# Mutating a minibinder against glycine cleavage system H protein

The target is the glycine cleavage system H protein of Desulforamulus ferrireducens.

Target sequence: MEVKMKKYSKEHQWIEVMGNRGRMGITKFASEQLGNIVYLELPTVGDQTTANEPMTIVESVKSSSDVYSPVSGEVVAVNEELGDAPELLNEDPEGKAWIAEILLDNPVELEDLMTEEEYFDFIK

Starting binder sequence: NAFERLMLRLFRQAAASYVSRLLEARANARSRADFRRRVREMLRRFTKIYNHFMKRLSKNGASEEVKQKVREIFEIMMKIFEYFLQ

All structures and binding effects described here are computer predictions, not laboratory measurements.

1. What happens on mutating tyrosine 18 to arginine in the binder's first helix? The tyrosine hydrogen bonds to the target's Glu59 and Ser64. Predicted binding stays about the same, so the starting design is kept. Arg18 forms a salt bridge with Glu59 and hydrogen bonds to the target backbone at Ser60 and Val61, but the binder's Arg21 loses its own bonds to Glu59 and Ser64. One arginine seems largely to replace the other.

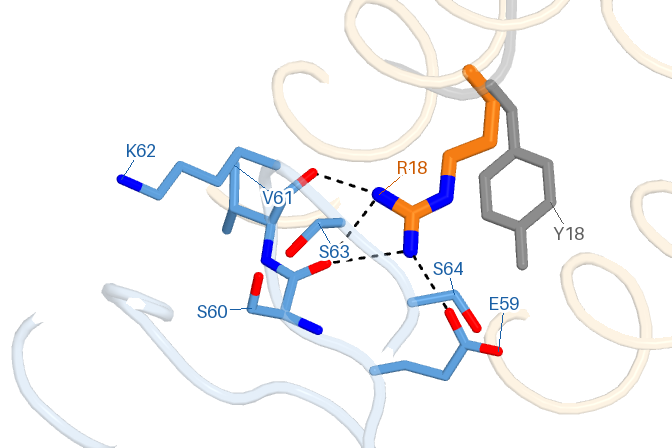
Tyrosine 18 to arginine near the target's Glu59 to Ser64, with the old side chain in gray, the new one in orange and target residues in blue. In every panel, a dashed line is a polar contact in that particular model; the text counts only contacts that most of the models share.

2. What about combining serine 17 to tyrosine, tyrosine 18 to arginine and isoleucine 49 to lysine? Ser17 hydrogen bonds to the target backbone at Val61 and Lys62, Tyr18 bonds to Glu59 and Ser64, and Ile49, in the binder's second helix, rests against the target's Tyr39 and Glu59. Predicted binding is far weaker, and no reliable bound arrangement emerges. Since Arg18 alone is tolerated, suspicion falls on the added bulk at 17, the charge at 49, or both.

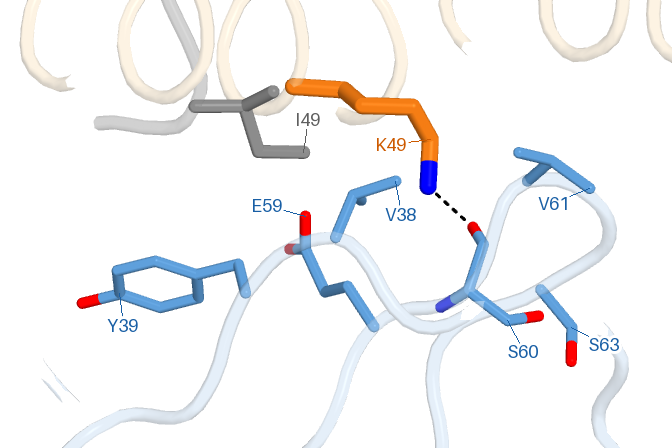
Isoleucine 49 to lysine, with the target's Val38, Tyr39 and Glu59 nearby.

3. How does the binder fare with tyrosine 18 to arginine, isoleucine 49 to valine and isoleucine 80 to valine? Tyr18 and Ile49 both meet the target's Glu59, Ile49 also touches Tyr39, and Ile80 in the third helix has no lasting target contact. Predicted binding hardly moves, and the mutations are dropped. Arg18 again takes Glu59 from the binder's Arg21, while Val49 reaches only Glu59. The binder's Arg45 picks up the target's Ser64 and Asp66, so gains and losses may cancel.

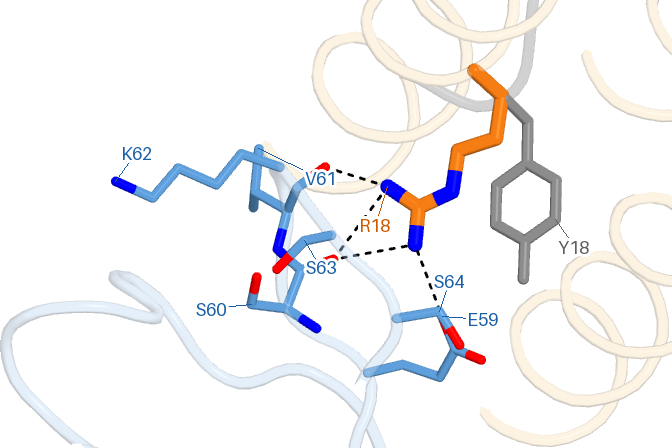
Tyrosine 18 to arginine beside the target's Glu59, Ser60 and Val61.

4. What does alanine 14 to valine do? This first-helix alanine only grazes the target's Val61. The mutation gives stronger predicted binding and becomes the best design so far. Val14 nestles against both Val38 and Val61 of the target, and its extra methyl groups probably fill a hydrophobic gap that alanine leaves open.

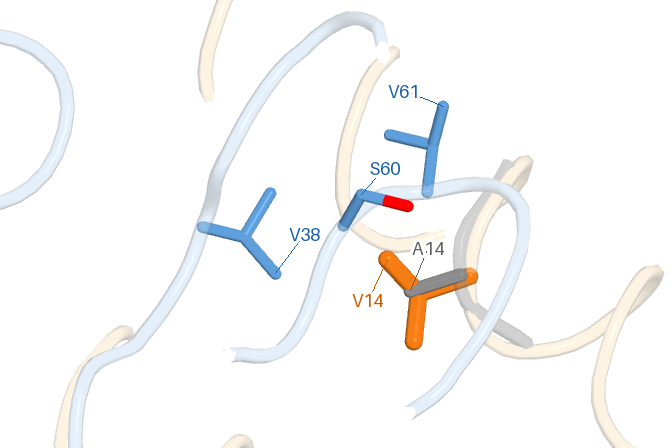
Alanine 14 to valine next to the target's Val38 and Val61.

5. With Val14 in place, what is the effect of leucine 10 to glutamine? The leucine lies against the target's Asn36. Predicted binding is essentially unchanged, and leucine stays. Gln10 touches the target's Val38 and Val61, while the binder's Ser17 loses its hydrogen bond to the Val61 backbone. Position 10 appears not to need a strictly hydrophobic side chain.

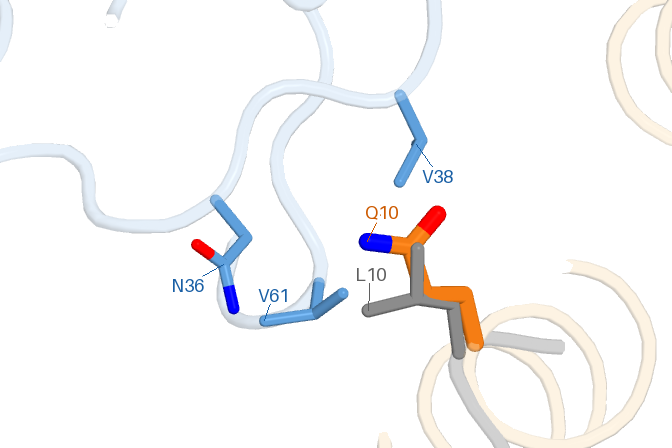
Leucine 10 to glutamine near the target's Asn36, Val38 and Val61.

6. What comes of histidine 52 to phenylalanine in the second helix? The histidine sits against the target's Tyr39 and Pro86 and hydrogen bonds to the backbone of Val38. Predicted binding strengthens, making this the new best design so far. Phe52 gives up the hydrogen bond but keeps Tyr39 and Pro86. A nonpolar ring likely suits those neighbors better, and it costs less to remove from water.

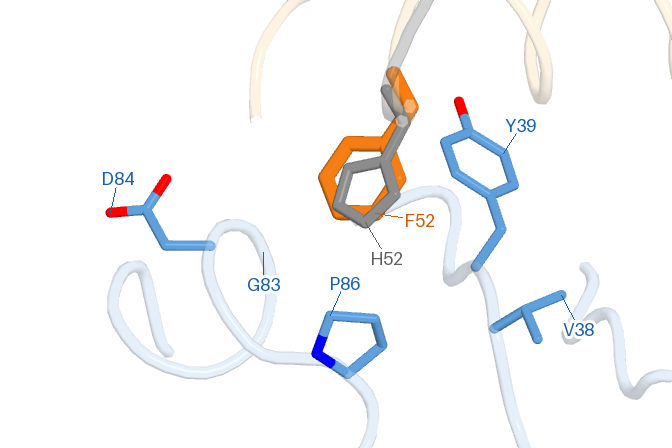
Histidine 52 to phenylalanine alongside the target's Val38, Tyr39 and Pro86.

7. How does tyrosine 18 to arginine behave alongside Val14 and Phe52? Here the tyrosine leans on the target's Glu59 and hydrogen bonds to it and to Ser64. There is no real change in predicted binding, so tyrosine remains. Arg18 pairs with Glu59, bonds to the backbone of Ser60 and Val61, and touches Ser63. The binder's Arg21 lets go of Glu59 and Ser63, which again suggests an even trade.

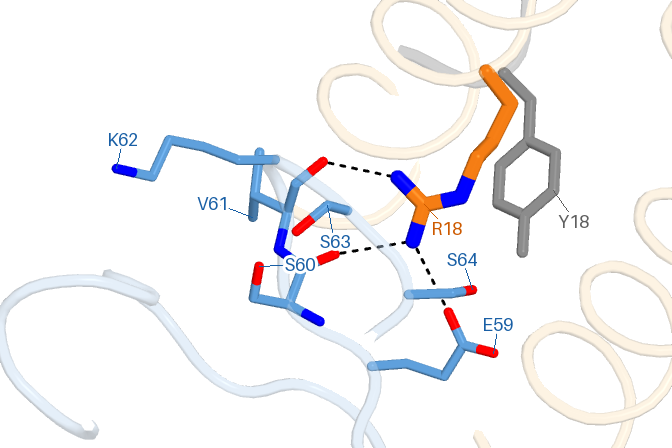
Tyrosine 18 to arginine against the target's Glu59, Ser60, Val61 and Ser63.

8. What follows from arginine 21 to tyrosine, lysine 48 to arginine and arginine 56 to histidine? The original residues form salt bridges with the target's Glu59, Glu41 and Glu87, respectively. On the target, Arg21 also contacts Ser63 and Ser64, Lys48 touches Tyr39, and Arg56 bonds to the Asp84 backbone. The set makes predicted binding much weaker, with no dependable placement of the binder. Removing positive charge opposite an acidic surface is a plausible cause, though no single mutation can be blamed.

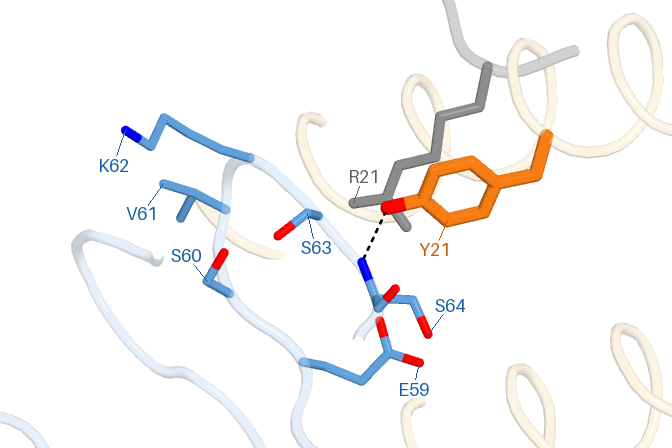
Arginine 21 to tyrosine near the target's Glu59, Ser63 and Ser64.

9. What if the only mutation is isoleucine 49 to histidine? The isoleucine presses against the target's Tyr39 and Glu59. Predicted binding weakens sharply. His49 keeps both neighbors and even hydrogen bonds to Glu59, although the binder's Tyr18 no longer leans on that glutamate. The contacts alone do not explain so large a drop, but a rigid, polar ring may fit poorly in a space suited to an aliphatic side chain.

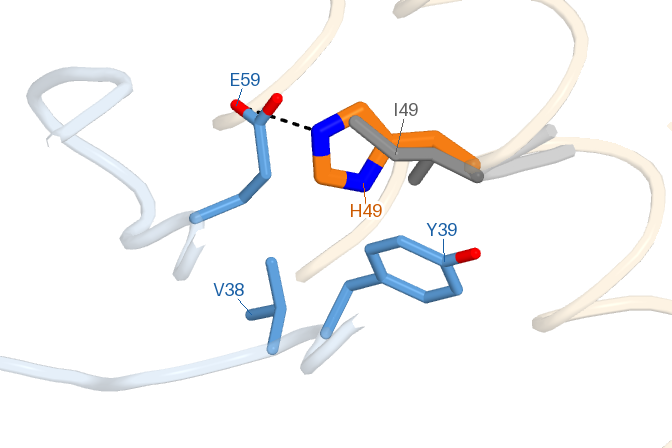
Isoleucine 49 to histidine beside the target's Tyr39 and Glu59.

10. What does leucine 10 to glutamine do in the design carrying Phe52? The leucine now rests on the target's Val38. Predicted binding holds level, and the mutation is set aside. As before, Gln10 touches the target's Val38 and Val61 while the binder's Ser17 loses its bond to Val61, so the small gain and loss probably offset each other.

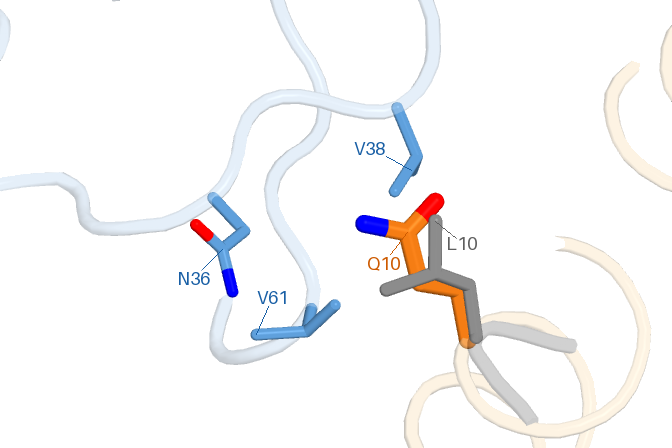
Leucine 10 to glutamine, shown with the target's Asn36, Val38 and Val61.

11. How does the interface respond to phenylalanine 52 to tryptophan? The phenylalanine lies against the target's Tyr39 and Pro86. The result is far weaker predicted binding. Trp52 keeps those contacts, reaches the target's Val38 and hydrogen bonds to the Gly83 backbone, but the binder's Lys48 comes off Tyr39. The larger ring may crowd the site and disturb its neighbors despite touching more of the target.

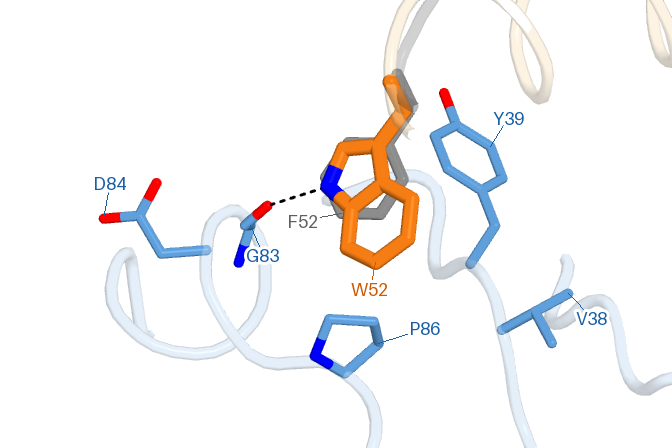
Phenylalanine 52 to tryptophan among the target's Val38, Tyr39, Gly83 and Pro86.

12. Does glutamate 72 to aspartate make a difference? This third-helix residue has no persistent contact with the target. Predicted binding is about the same, and glutamate is retained. Asp72 makes no lasting contact either, and a shorter side chain of the same charge presumably matters little away from the interface.

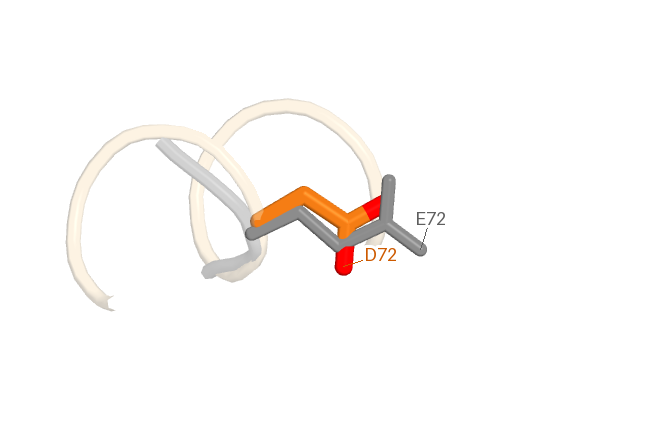
Glutamate 72 to aspartate, with no target residue close enough to be drawn.

13. What about phenylalanine 52 to methionine? The ring being replaced contacts the target's Tyr39 and Pro86. Predicted binding is weaker. Met52 touches Tyr39 and Gly83 but loses Pro86, and the binder's Tyr18 loses its bond to the target's Ser64. Hydrophobicity alone seems insufficient here, perhaps because a flexible chain cannot match a flat ring against tyrosine and proline.

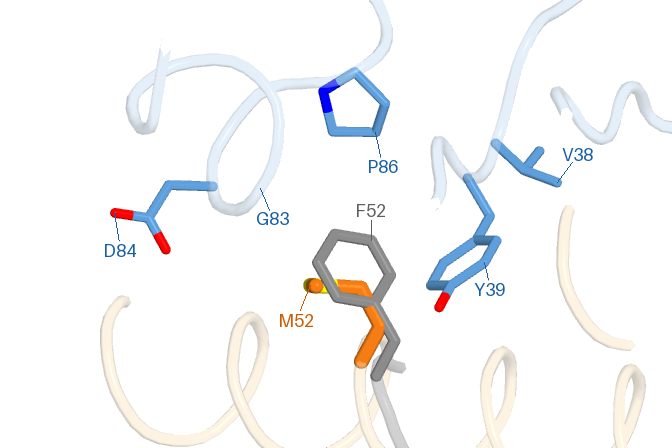
Phenylalanine 52 to methionine near the target's Tyr39, Gly83 and Pro86.

14. What results from tyrosine 18 to arginine, isoleucine 49 to valine and isoleucine 76 to threonine? Tyr18 bonds to the target's Glu59 and Ser64, Ile49 contacts Tyr39 and Glu59, and Ile76 in the third helix has no regular target contact. Together they give stronger predicted binding, and all three enter the best design so far. Arg18 takes over Glu59 from the binder's Arg21 and bonds to the target backbone at Ser60, Val61 and Ser63. Val49 keeps the isoleucine's partners, while Thr76 stays off the interface. The binder's Arg45 gains a salt bridge to the target's Asp66, and its Lys48 settles against Glu41. The smaller valine may let these charged side chains seat better, but the credit belongs to the combination.

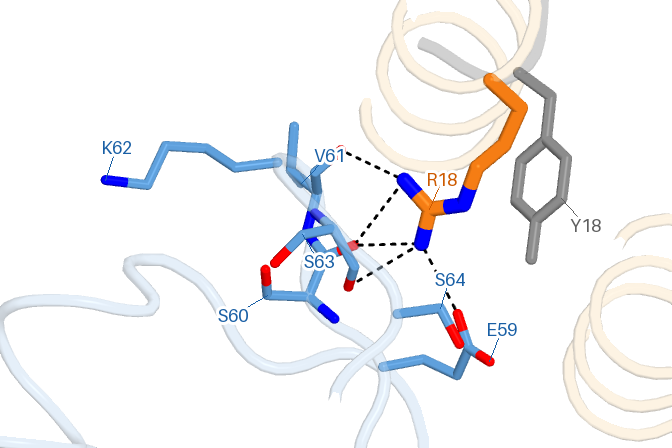
Tyrosine 18 to arginine along the target's Glu59, Ser60, Val61 and Ser63.

15. What is the effect of valine 49 to arginine? The valine sits against the target's Tyr39 and Glu59. Predicted binding becomes far weaker, and the binder has no convincing position on the target. Although Glu59 offers an opposite charge, arginine is probably too long and polar for this spot, in keeping with the histidine result.

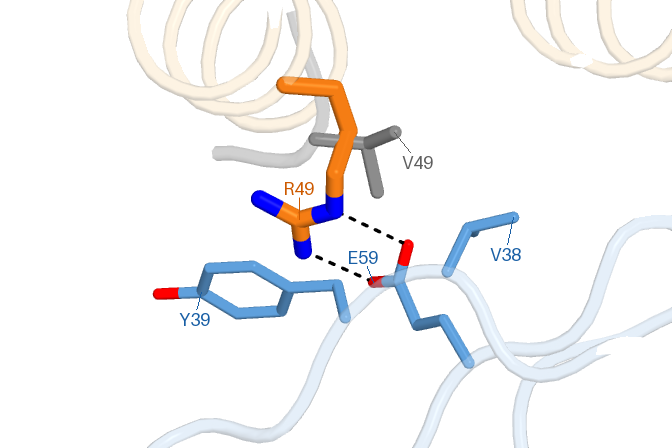
Valine 49 to arginine, with the target's Val38, Tyr39 and Glu59.

16. How do arginine 18 to tyrosine, arginine 21 to glutamine and phenylalanine 52 to histidine act together? Arg18 holds the target's Glu59 and nearby backbone, Arg21 bonds to the Lys62 backbone, and Phe52 contacts Tyr39 and Pro86. Much weaker binding is predicted. Tyr18 and His52 recover their earlier hydrogen bonds, but Gln21 only brushes the target, and the binder's Arg45 loses its bond to the target's Ser64. Leaving Glu59 without either arginine may compound the loss of phenylalanine, though the effects cannot be separated.

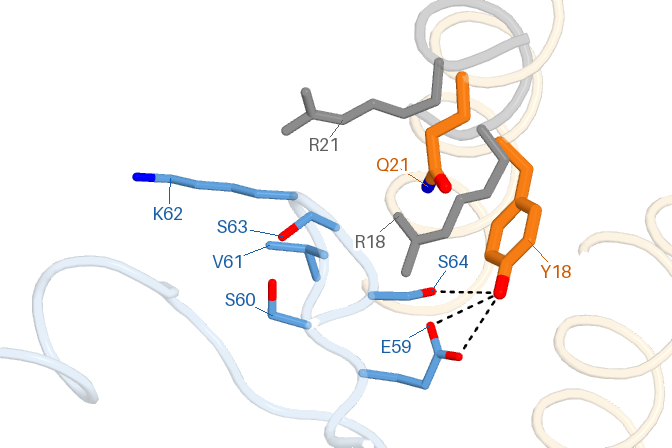
Arginine 18 to tyrosine and arginine 21 to glutamine near the target's Glu59 to Ser64.

17. What happens with arginine 18 to asparagine, arginine 21 to threonine and arginine 56 to asparagine? Arg18 and Arg21 engage the target from Glu59 to Ser63, while Arg56 pairs with Glu87 and bonds to the Asp84 backbone. Predicted binding falls steeply. Asn18 and Thr21 make no lasting contact, and Asn56 scarcely reaches Asp84. These short, neutral side chains likely lack both the reach and the charge of the arginines, but their individual shares are unknown.

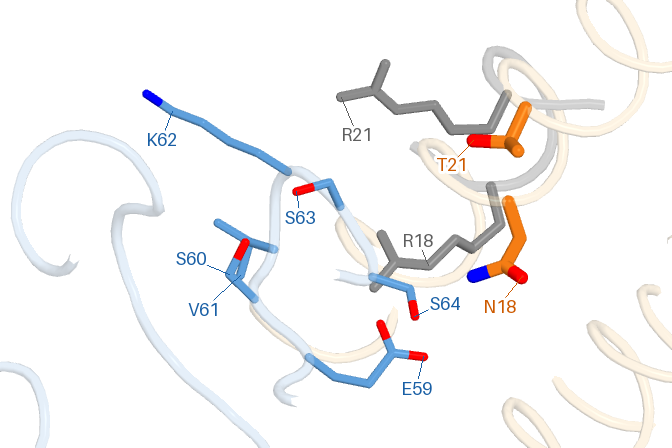
Arginine 18 to asparagine and arginine 21 to threonine opposite the target's Glu59 to Ser64.

The best design overall comes from trial 14. It carries alanine 14 to valine, tyrosine 18 to arginine, isoleucine 49 to valine, histidine 52 to phenylalanine and isoleucine 76 to threonine. Its interface is modelled with confidence, and its predicted binding is far stronger than that of the starting design.

Final binder sequence: NAFERLMLRLFRQVAASRVSRLLEARANARSRADFRRRVREMLRRFTKVYNFFMKRLSKNGASEEVKQKVREIFETMMKIFEYFLQ

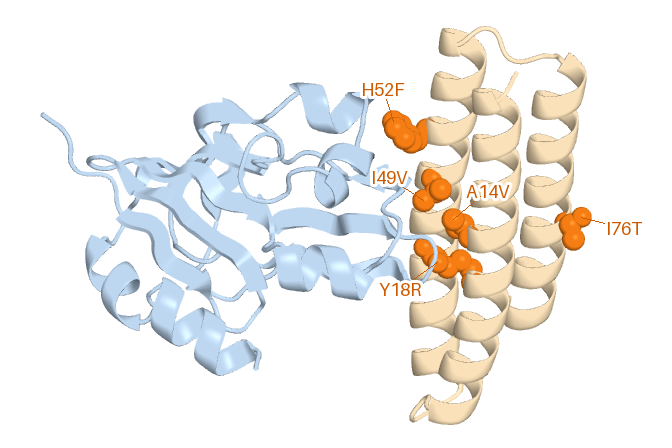
The final complex, with the target in pale blue, the binder in pale orange and the side chains that differ from the start as orange spheres.

Against this target, the predictions favor closely fitted nonpolar side chains on the binder's first two helices. Valine suits position 14, against the target's Val38 and Val61, and the binder's Phe53 also covers Val38. Position 49 takes a compact aliphatic residue, valine or isoleucine, beside the target's Tyr39 and Glu59. At 52, phenylalanine is the best of the residues tried against the target's Tyr39 and Pro86.

Around these, the predictions favor long, positively charged side chains, although the evidence comes mostly from contacts and combined mutations. The target's Glu59 pairs with an arginine at binder position 18 or 21. The binder's Arg45, Lys48, Arg56 and Lys59 meet the target's Asp66, Glu41, Glu87 and Asp84, respectively, and its Ser17 bonds to the target backbone at Val61 and Lys62. Positions 10 and 72 tolerate the substitutions tried. The predictions argue against histidine or arginine at 49, tryptophan or methionine at 52, and removing several interface arginines at once, even when a replacement offers a new hydrogen bond.